Minibinder edits against a DUF6705 protein from Acetobacteroides hydrogenigenes

The target was a DUF6705 domain-containing protein from Acetobacteroides hydrogenigenes, possibly a single domain of it. Its binding site spanned several strands and neighbouring loops, with a mix of aromatic, aliphatic and charged side chains.

Target sequence: MIEKALKLLLGGFLVASTLACFGQQPFRYYKQEGAVGRYVGTWQAKTDTSCFTLKLFKCRVVYDDYDVEGVGGTYEYTLNGKLVYSCLNLQQDTVCKWFSKRLPITAANYQTGIPDSVSLVLSFRDWLKNKSTFGRITISNGFLEWQIRHYSDHHSLTIDGKPISPPLSEGWSVPIRAILRRVE

Starting 69-residue binder: MSLLEDVAADFLRETGMFVPPNDLDQLEKALNLMPPDMSLEEKLKRIRQSYPEAQAFVNFLYQKVKERR

Modelled complex:
Amino acid sequence: MIEKALKLLLGGFLVASTLACFGQQPFRYYKQEGAVGRYVGTWQAKTDTSCFTLKLFKCRVVYDDYDVEGVGGTYEYTLNGKLVYSCLNLQQDTVCKWFSKRLPITAANYQTGIPDSVSLVLSFRDWLKNKSTFGRITISNGFLEWQIRHYSDHHSLTIDGKPISPPLSEGWSVPIRAILRRVE
Amino acid sequence: MSLLEDVAADFLRETGMFVPPNDLDQLEKALNLMPPDMSLEEKLKRIRQSYPEAQAFVNFLYQKVKERR
């Protein structure tokens, strides 16, 4: 009884989320050259009060027996005239481990059967705030949409209802959402 | 942490979802905070993630461990 109820609950939730987001192809088969090439370059979102610069480059994402064409990334963020963080001058590794801590941004994708858009699922590590999240980058109409998942409460893990660590720092050293244009 | 990395690779293969590095780091920390003679199944029963996608990985791992019994 309990095992069946747990499986039904998990199955329903996972099916809805998985079908909407991560689709149809294992990431192992995302090896088509040029599929991530449109993401490569320097992108910028600038407002009166902020400037978010994203430098993306090809990076093979490898771990265990997988080898996936993806992108690595570095960034710079200025808010209200002050530098929040910059790592634009990091070495651009051409091979990345998904679980590596060498780059703040790694992203990979699979074709999901959505013919007019390609999204990359990204892993973002915020070295300034000492936390990480995932998100998505998508190219639409020549612009790059950046979105990370933000939690209103700090992400936490509990054992028997008790947190195992202090709350994480609030906020991120990047915007939650931005629309960037290619620059040179 | 080769066990968690191996299971995370299976999770990606089966569901198409990546597990963020912070979630794996936190899960490993939690497993190491509980007594080493406690079974992995029992340790996983006591863990909860506040973020649904992170909990989905914990549930996937739990199911894999339970299937071996």
């Amino acid at each position: 009884m309990i095992e069946k109820a747990l499986k039904l609950l998990l199955g329903g939730f996972l099916v809805a989320s998985t079908l909407a987001c991560f689709g149809q192809q294992p990431f192992r088969y995302y090896k088509q050259e040029g599929a991530v090439g449109r993401y490569v370059g320097t992108w910028q979102a600038k407002t009166d009060t902020s400037c978010f610069t994203l430098k993306l480059f090809k990076c093979r994402v490898v771990y265990d027996d997988y080898d996936v064409e993806g992108v690595g990334g570095t960034y710079e963020y200025t808010l209200n005239g002050k530098l929040v963080y910059s790592c634009l001058n990091l070495q651009q590794d051409t091979v990345c481990k998904w679980f590596s801590k060498r780059l703040p941004i790694t992203a990979a994708n699979y074709q999901t059967g959505i013919p007019d858009s390609v999204s990359l699922v990204l892993s973002f590590r915020d070295w300034l705030k000492n936390k990480s999240t995932f998100g998505r980058i998508t190219i639409s109409n020549g612009f790059l949409e950046w979105q990370i998942r933000h939690y209103s409460d700090h992400h936490s893990l509990t054992i028997d209802g008790k947190p195992i660590s202090p709350p994480l720092s609030e906020g991120w050293s990047v915007p939650i959402r931005a629309i960037l244009r290619r620059v040179e | 942490m080769s066990l968690l990395e191996d299971v995370a690779a299976d999770f990606l293969r089966e569901t198409g979802m990546f597990v963020p590095p912070n979630d794996l780091d936190q899960l490993e920390k939690a497993l190491n905070l509980m007594p080493p003679d406690m079974s992995l199944e029992e340790k996983l029963k006591r863990i909860r993630q506040s973020y649904p996608e992170a909990q989905a990985f914990v549930n996937f791992l739990y199911q894999k461990v339970k299937e071996r019994r």

Every structure and effect described here was computed rather than measured. Each variant was built on, and compared with, the best design so far, called the template.

The Gln26→Phe variant was predicted to leave the binder far less able to bind. Gln26, in the binder's second helix, had only grazed target Leu157, Ile164 and Ser165. The variant could not be placed reliably on the target, so any cause is an inference, but a rigid ring may not fit where a flexible amide did.

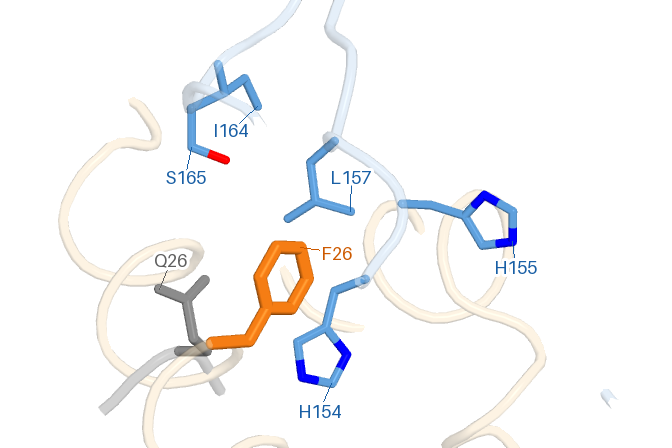
Gln26→Phe near target Leu157, Ile164 and Ser165, with the old side chain gray, the new one orange and target residues blue. Dashes in these pictures mark polar contacts in a single prediction; the description keeps to bonds found in a majority of the models.

The predicted outcome of Tyr51→Trp was a large loss of binding. Binder loop residue Tyr51 had rested against target Tyr151, and with tryptophan no dependable arrangement emerged. The larger double ring was perhaps too bulky for this aromatic pairing.

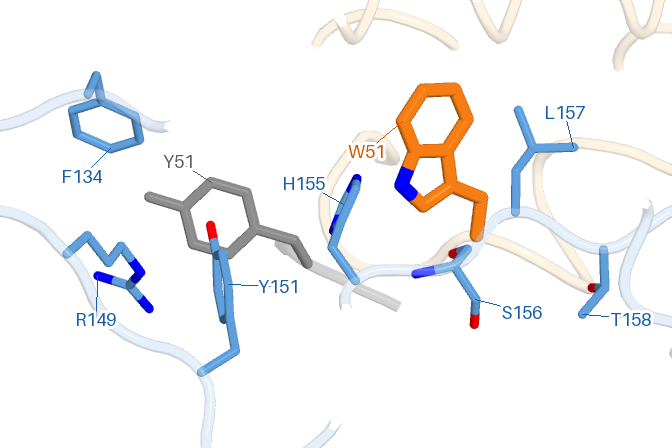
Tyr51→Trp, laid onto the earlier design's pose, near target Phe134, Arg149 and Tyr151.

Together, Pro20→Val, Arg46→Gln and Glu53→Ile sharply lowered predicted affinity. Binder loop residue Pro20 had lain against target Phe134, while Arg46 in the third helix and Glu53 in the fourth had formed salt bridges with target Asp160 and Arg149, respectively. The modelled placement became uncertain. Removing two charge pairs could account for that, though no single edit could be blamed.

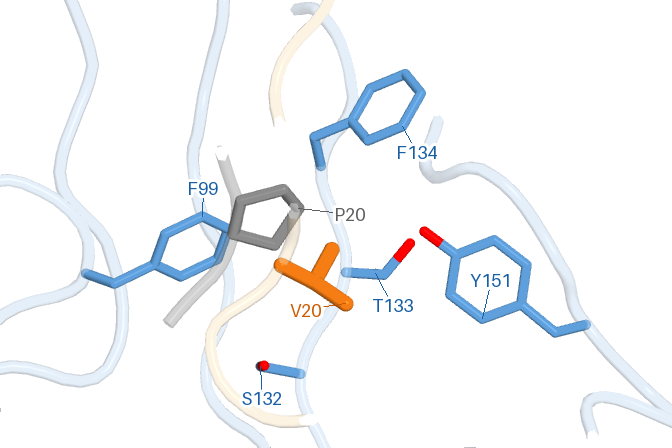
Pro20→Val near target Phe99, Ser132, Thr133 and Phe134.

The combination of Ala9→Ile, Asp23→Glu and Tyr51→Phe counted as a winner for predicted binding and became the template. In the binder's first helix, Ala9 had touched only target Tyr63, whereas isoleucine also reached Trp98 and Phe99. Glu23 brushed target Ser156, where aspartate had made no steady contact, and Phe51 kept target Tyr151 while adding Leu168. The binder shifted, bringing its Phe18 against target Phe99, Ser123 and Phe134. Fuller hydrophobic packing plausibly helped, but the credit belonged to the three edits jointly.

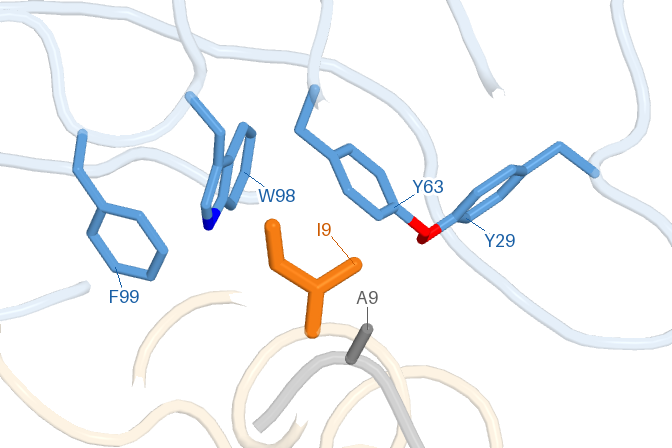
Ala9→Ile, with the old binder laid onto the new pose, near target Tyr63, Trp98 and Phe99.

With Phe18→Asp, Leu27→Met and Met34→Gln, the predicted interface was far worse than the template's. Binder loop residue Phe18 had sat among target Trp98, Phe99, Ser123 and Phe134, Leu27 had skimmed target Leu157, and Met34 had leaned on target Ile159. No trustworthy complex was found. Burying a charge among aromatic rings is costly, making Asp18 a suspect, although the edits were not separated.

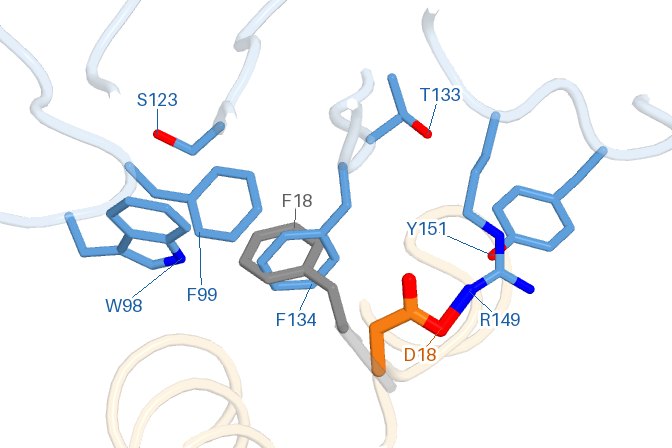
Phe18→Asp near target Trp98, Phe99, Ser123 and Phe134.

The Leu12→Tyr variant was expected to bind about as well as the template, which stayed in place. Leu12, in the binder's first helix, had contacted target Trp98 and Tyr110, and tyrosine kept both while adding Val121. The pocket apparently had room for a ring without rewarding it.

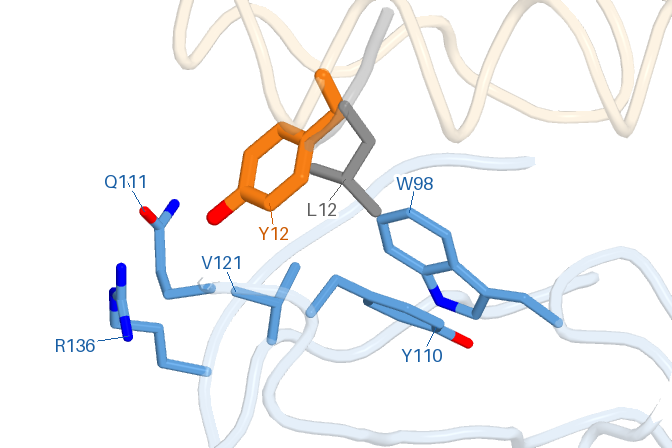
Leu12→Tyr near target Trp98, Tyr110 and Val121.

The outcome of Leu3→Ile was no real change in predicted binding, and the edit was not kept. Near the binder's N-terminus, leucine had touched target Glu3, Leu6 and Lys7, while isoleucine touched Lys7 and Leu10. These residues lay outside the main site, which may explain why a similar side chain mattered little.

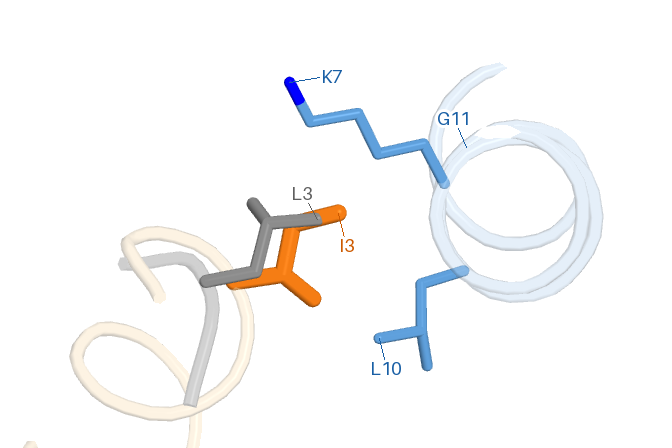
Leu3→Ile, with the old binder laid onto the new pose, near target Lys7 and Leu10.

Ala30→Ser lowered the computed affinity. From the binder's second helix, Ala30 had nestled against target Leu157 and Ile159, but serine retained only Leu157. Elsewhere, binder Phe18 lost target Phe99, and the backbone of binder Asn22 lost its hydrogen bond to target Ser132. A hydroxyl probably suited this greasy surface less well than a plain methyl.

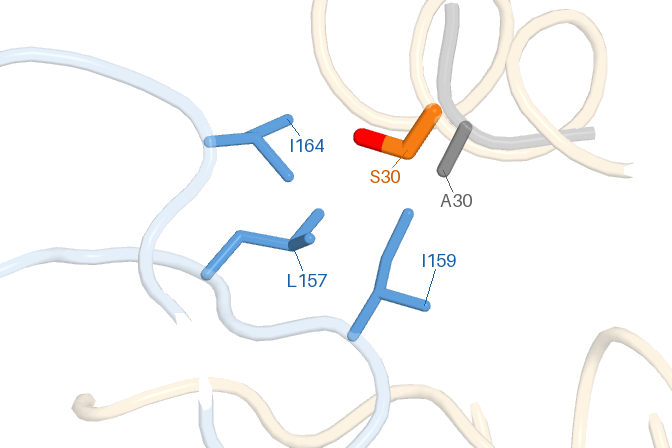
Ala30→Ser near target Leu157, Ile159 and Ile164.

Arg13→Trp came out neutral for predicted binding and was not carried forward. Arg13, in the binder's first helix, had lain against target Phe27 and Tyr66 and hydrogen-bonded to the latter. Tryptophan traded these for a contact with target Thr112, suggesting that the arginine's interactions were dispensable.

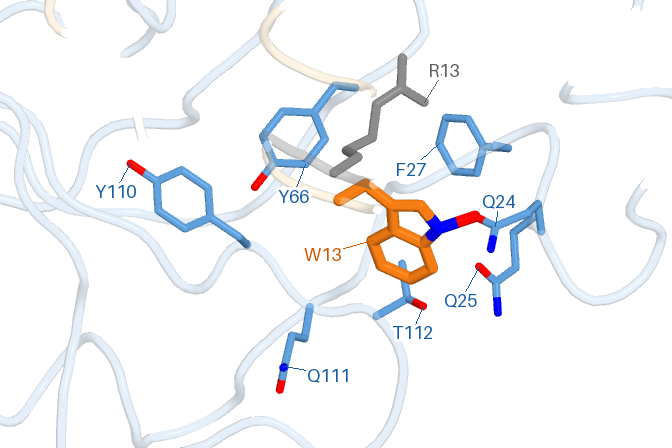
Arg13→Trp near target Phe27, Tyr66 and Thr112.

For Asn22→Glu, the predicted interface was better than the template's, and the edit was kept. Asn22, in the binder's second helix, had touched target Lys131 and made backbone-mediated hydrogen bonds with Asn130 and Ser132. Glutamate formed a salt bridge with target Arg125 and a hydrogen bond to Ser132. The binder also moved, setting its Glu5 against target Tyr63 and its Met17 against Phe134. A longer, acidic side chain seemed to suit this basic, polar patch.

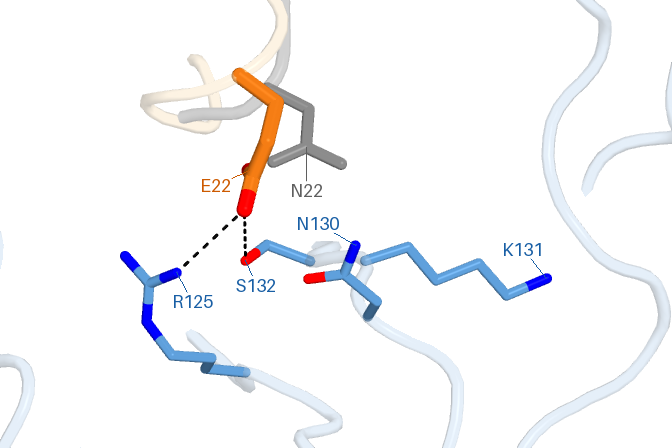
Asn22→Glu near target Arg125, Asn130, Lys131 and Ser132.

The Pro21→Leu variant was predicted to leave the binder less able to bind. Pro21, at the start of the binder's second helix, had packed against target Phe99. Leucine did too, and added a backbone hydrogen bond to target Ser132, but the binder shifted and its Met17 left target Phe134. Proline's rigidity may have held the preceding loop in position.

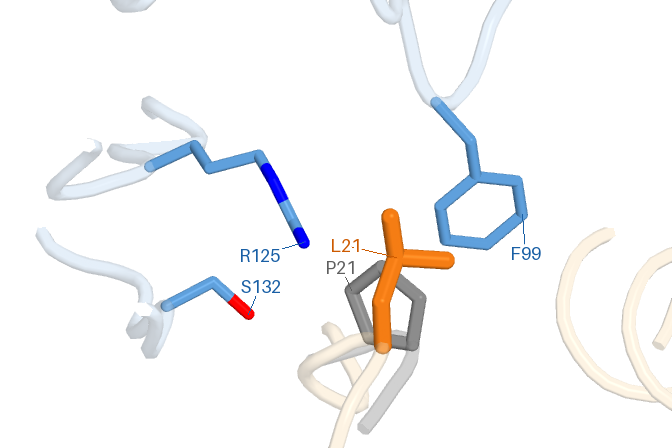
Pro21→Leu near target Phe99, Arg125 and Ser132.

The predicted outcome of Pro20→Tyr, Pro21→Leu and Ser50→Gly together was a large loss of binding. Binder Tyr20 kept proline's contacts with target Ser132 and Thr133, added Ser123 and Phe134, and hydrogen-bonded to the target backbone, while Leu21 stayed on Phe99. However, binder Gly50 lacked serine's backbone hydrogen bond with target Ser156, and Met17 again left target Phe134 as the binder moved. Losing two prolines and gaining a glycine may have loosened the backbone enough to outweigh the new contacts.

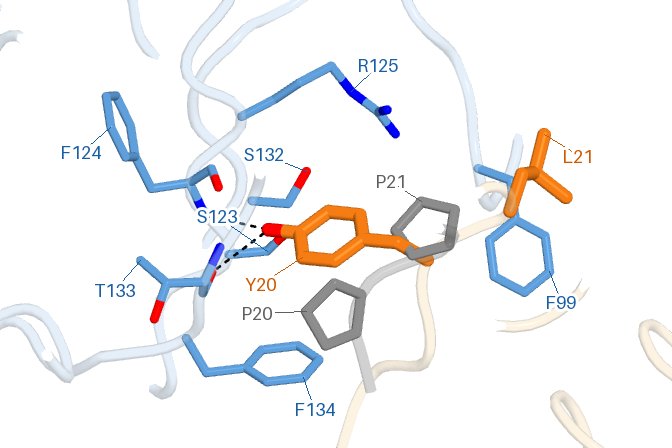
Pro20→Tyr and Pro21→Leu near target Phe99, Ser123, Ser132, Thr133 and Phe134.

Phe18→Leu raised predicted affinity and gave a new template. By then, binder Phe18 had been touching only target Ser123 and Phe134, whereas leucine also reached Trp98, Phe99 and Val121. The smaller, branched side chain apparently settled better into this hollow. Binder Ile9, Leu12 and Pro20 gained contacts too. Binder Glu22 lost its salt bridge to target Arg125, so that pairing was seemingly not essential.

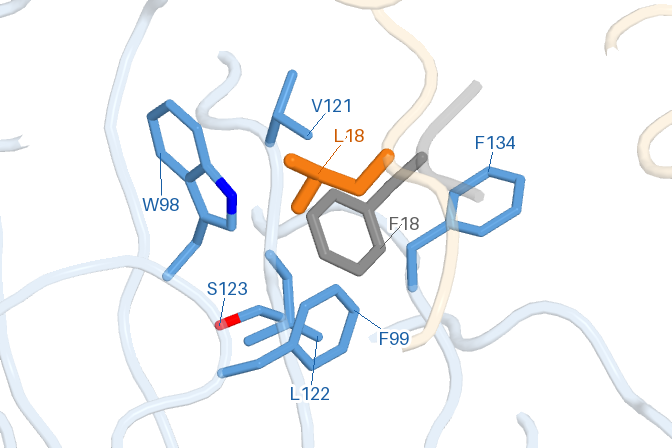
Phe18→Leu near target Trp98, Phe99, Val121, Ser123 and Phe134.

The set of Leu27→Val, Ile47→Phe and Glu53→Asp counted as a loser for predicted binding. Binder Val27 scarcely reached target Leu157, which leucine had packed against, while Phe47 in the binder's strand kept Leu157 and added Ile159. Binder Asp53 still touched target Arg149 but lost both the salt bridge and the contact with Phe134. The two shortened side chains may have fallen short of their partners, though the edits were tested only as a group.

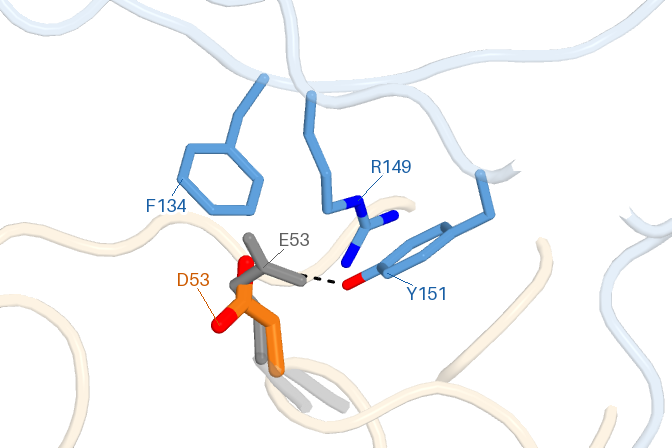
Glu53→Asp near target Phe134, Arg149 and Tyr151.

With Glu53→Ile alone, the predicted interface was far worse than the template's. Isoleucine touched target Phe134 and Arg149 but could not replace glutamate's salt bridge to the arginine. Binder Glu5 also lost its hydrogen bond to target Tyr63. Every variant that replaced Glu53 fared worse, suggesting that both its charge and its reach mattered.

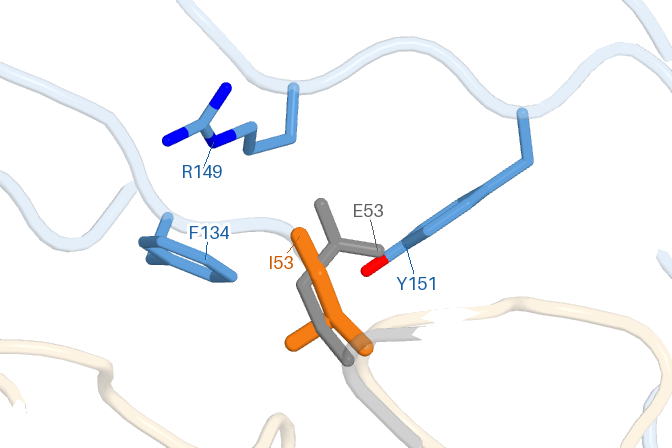
Glu53→Ile near target Phe134, Arg149 and Tyr151.

The best design overall was the Phe18→Leu variant, which also carried Ala9→Ile, Asp23→Glu, Tyr51→Phe and Asn22→Glu. It was predicted to bind far better than the starting design, with a confidently modelled interface.

Final binder: MSLLEDVAIDFLRETGMLVPPEELDQLEKALNLMPPDMSLEEKLKRIRQSFPEAQAFVNFLYQKVKERR

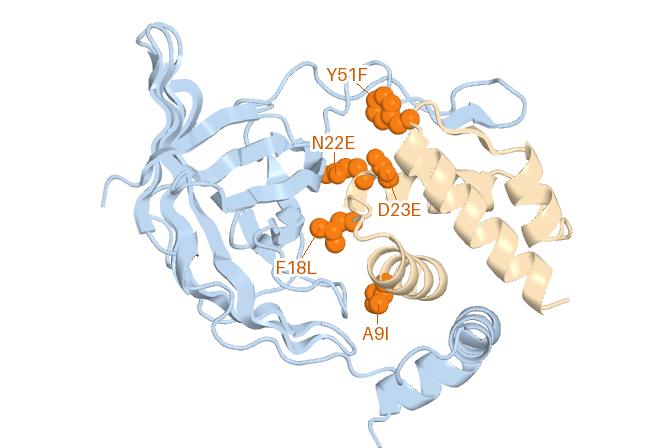
The whole final complex, with the target pale blue, the binder pale orange and side chains that differ from the start as orange spheres.

The predictions favored a binder that covered two hydrophobic patches: Leu18 and the neighbouring Pro20 and Pro21 on the one around target Trp98, Phe99 and Phe134, and Leu27, Ala30, Leu33, Met34 and Ile47 on the one formed by target Leu157, Ile159 and Ile164. Binder residues 46, 48 and 50 paired their backbone with target Asp160, Thr158 and Ser156. Glutamate was preferred at binder position 53, facing target Arg149, and at 22, beside target Lys131 and Ser132. Ile9, Glu23 and Phe51 were favored as a group, while positions 3, 12 and 13 tolerated the substitutions tried. The predictions argued against phenylalanine at 26, tryptophan at 51, serine at 30, leucine at 21 and, strongly, a hydrophobic replacement for Glu53.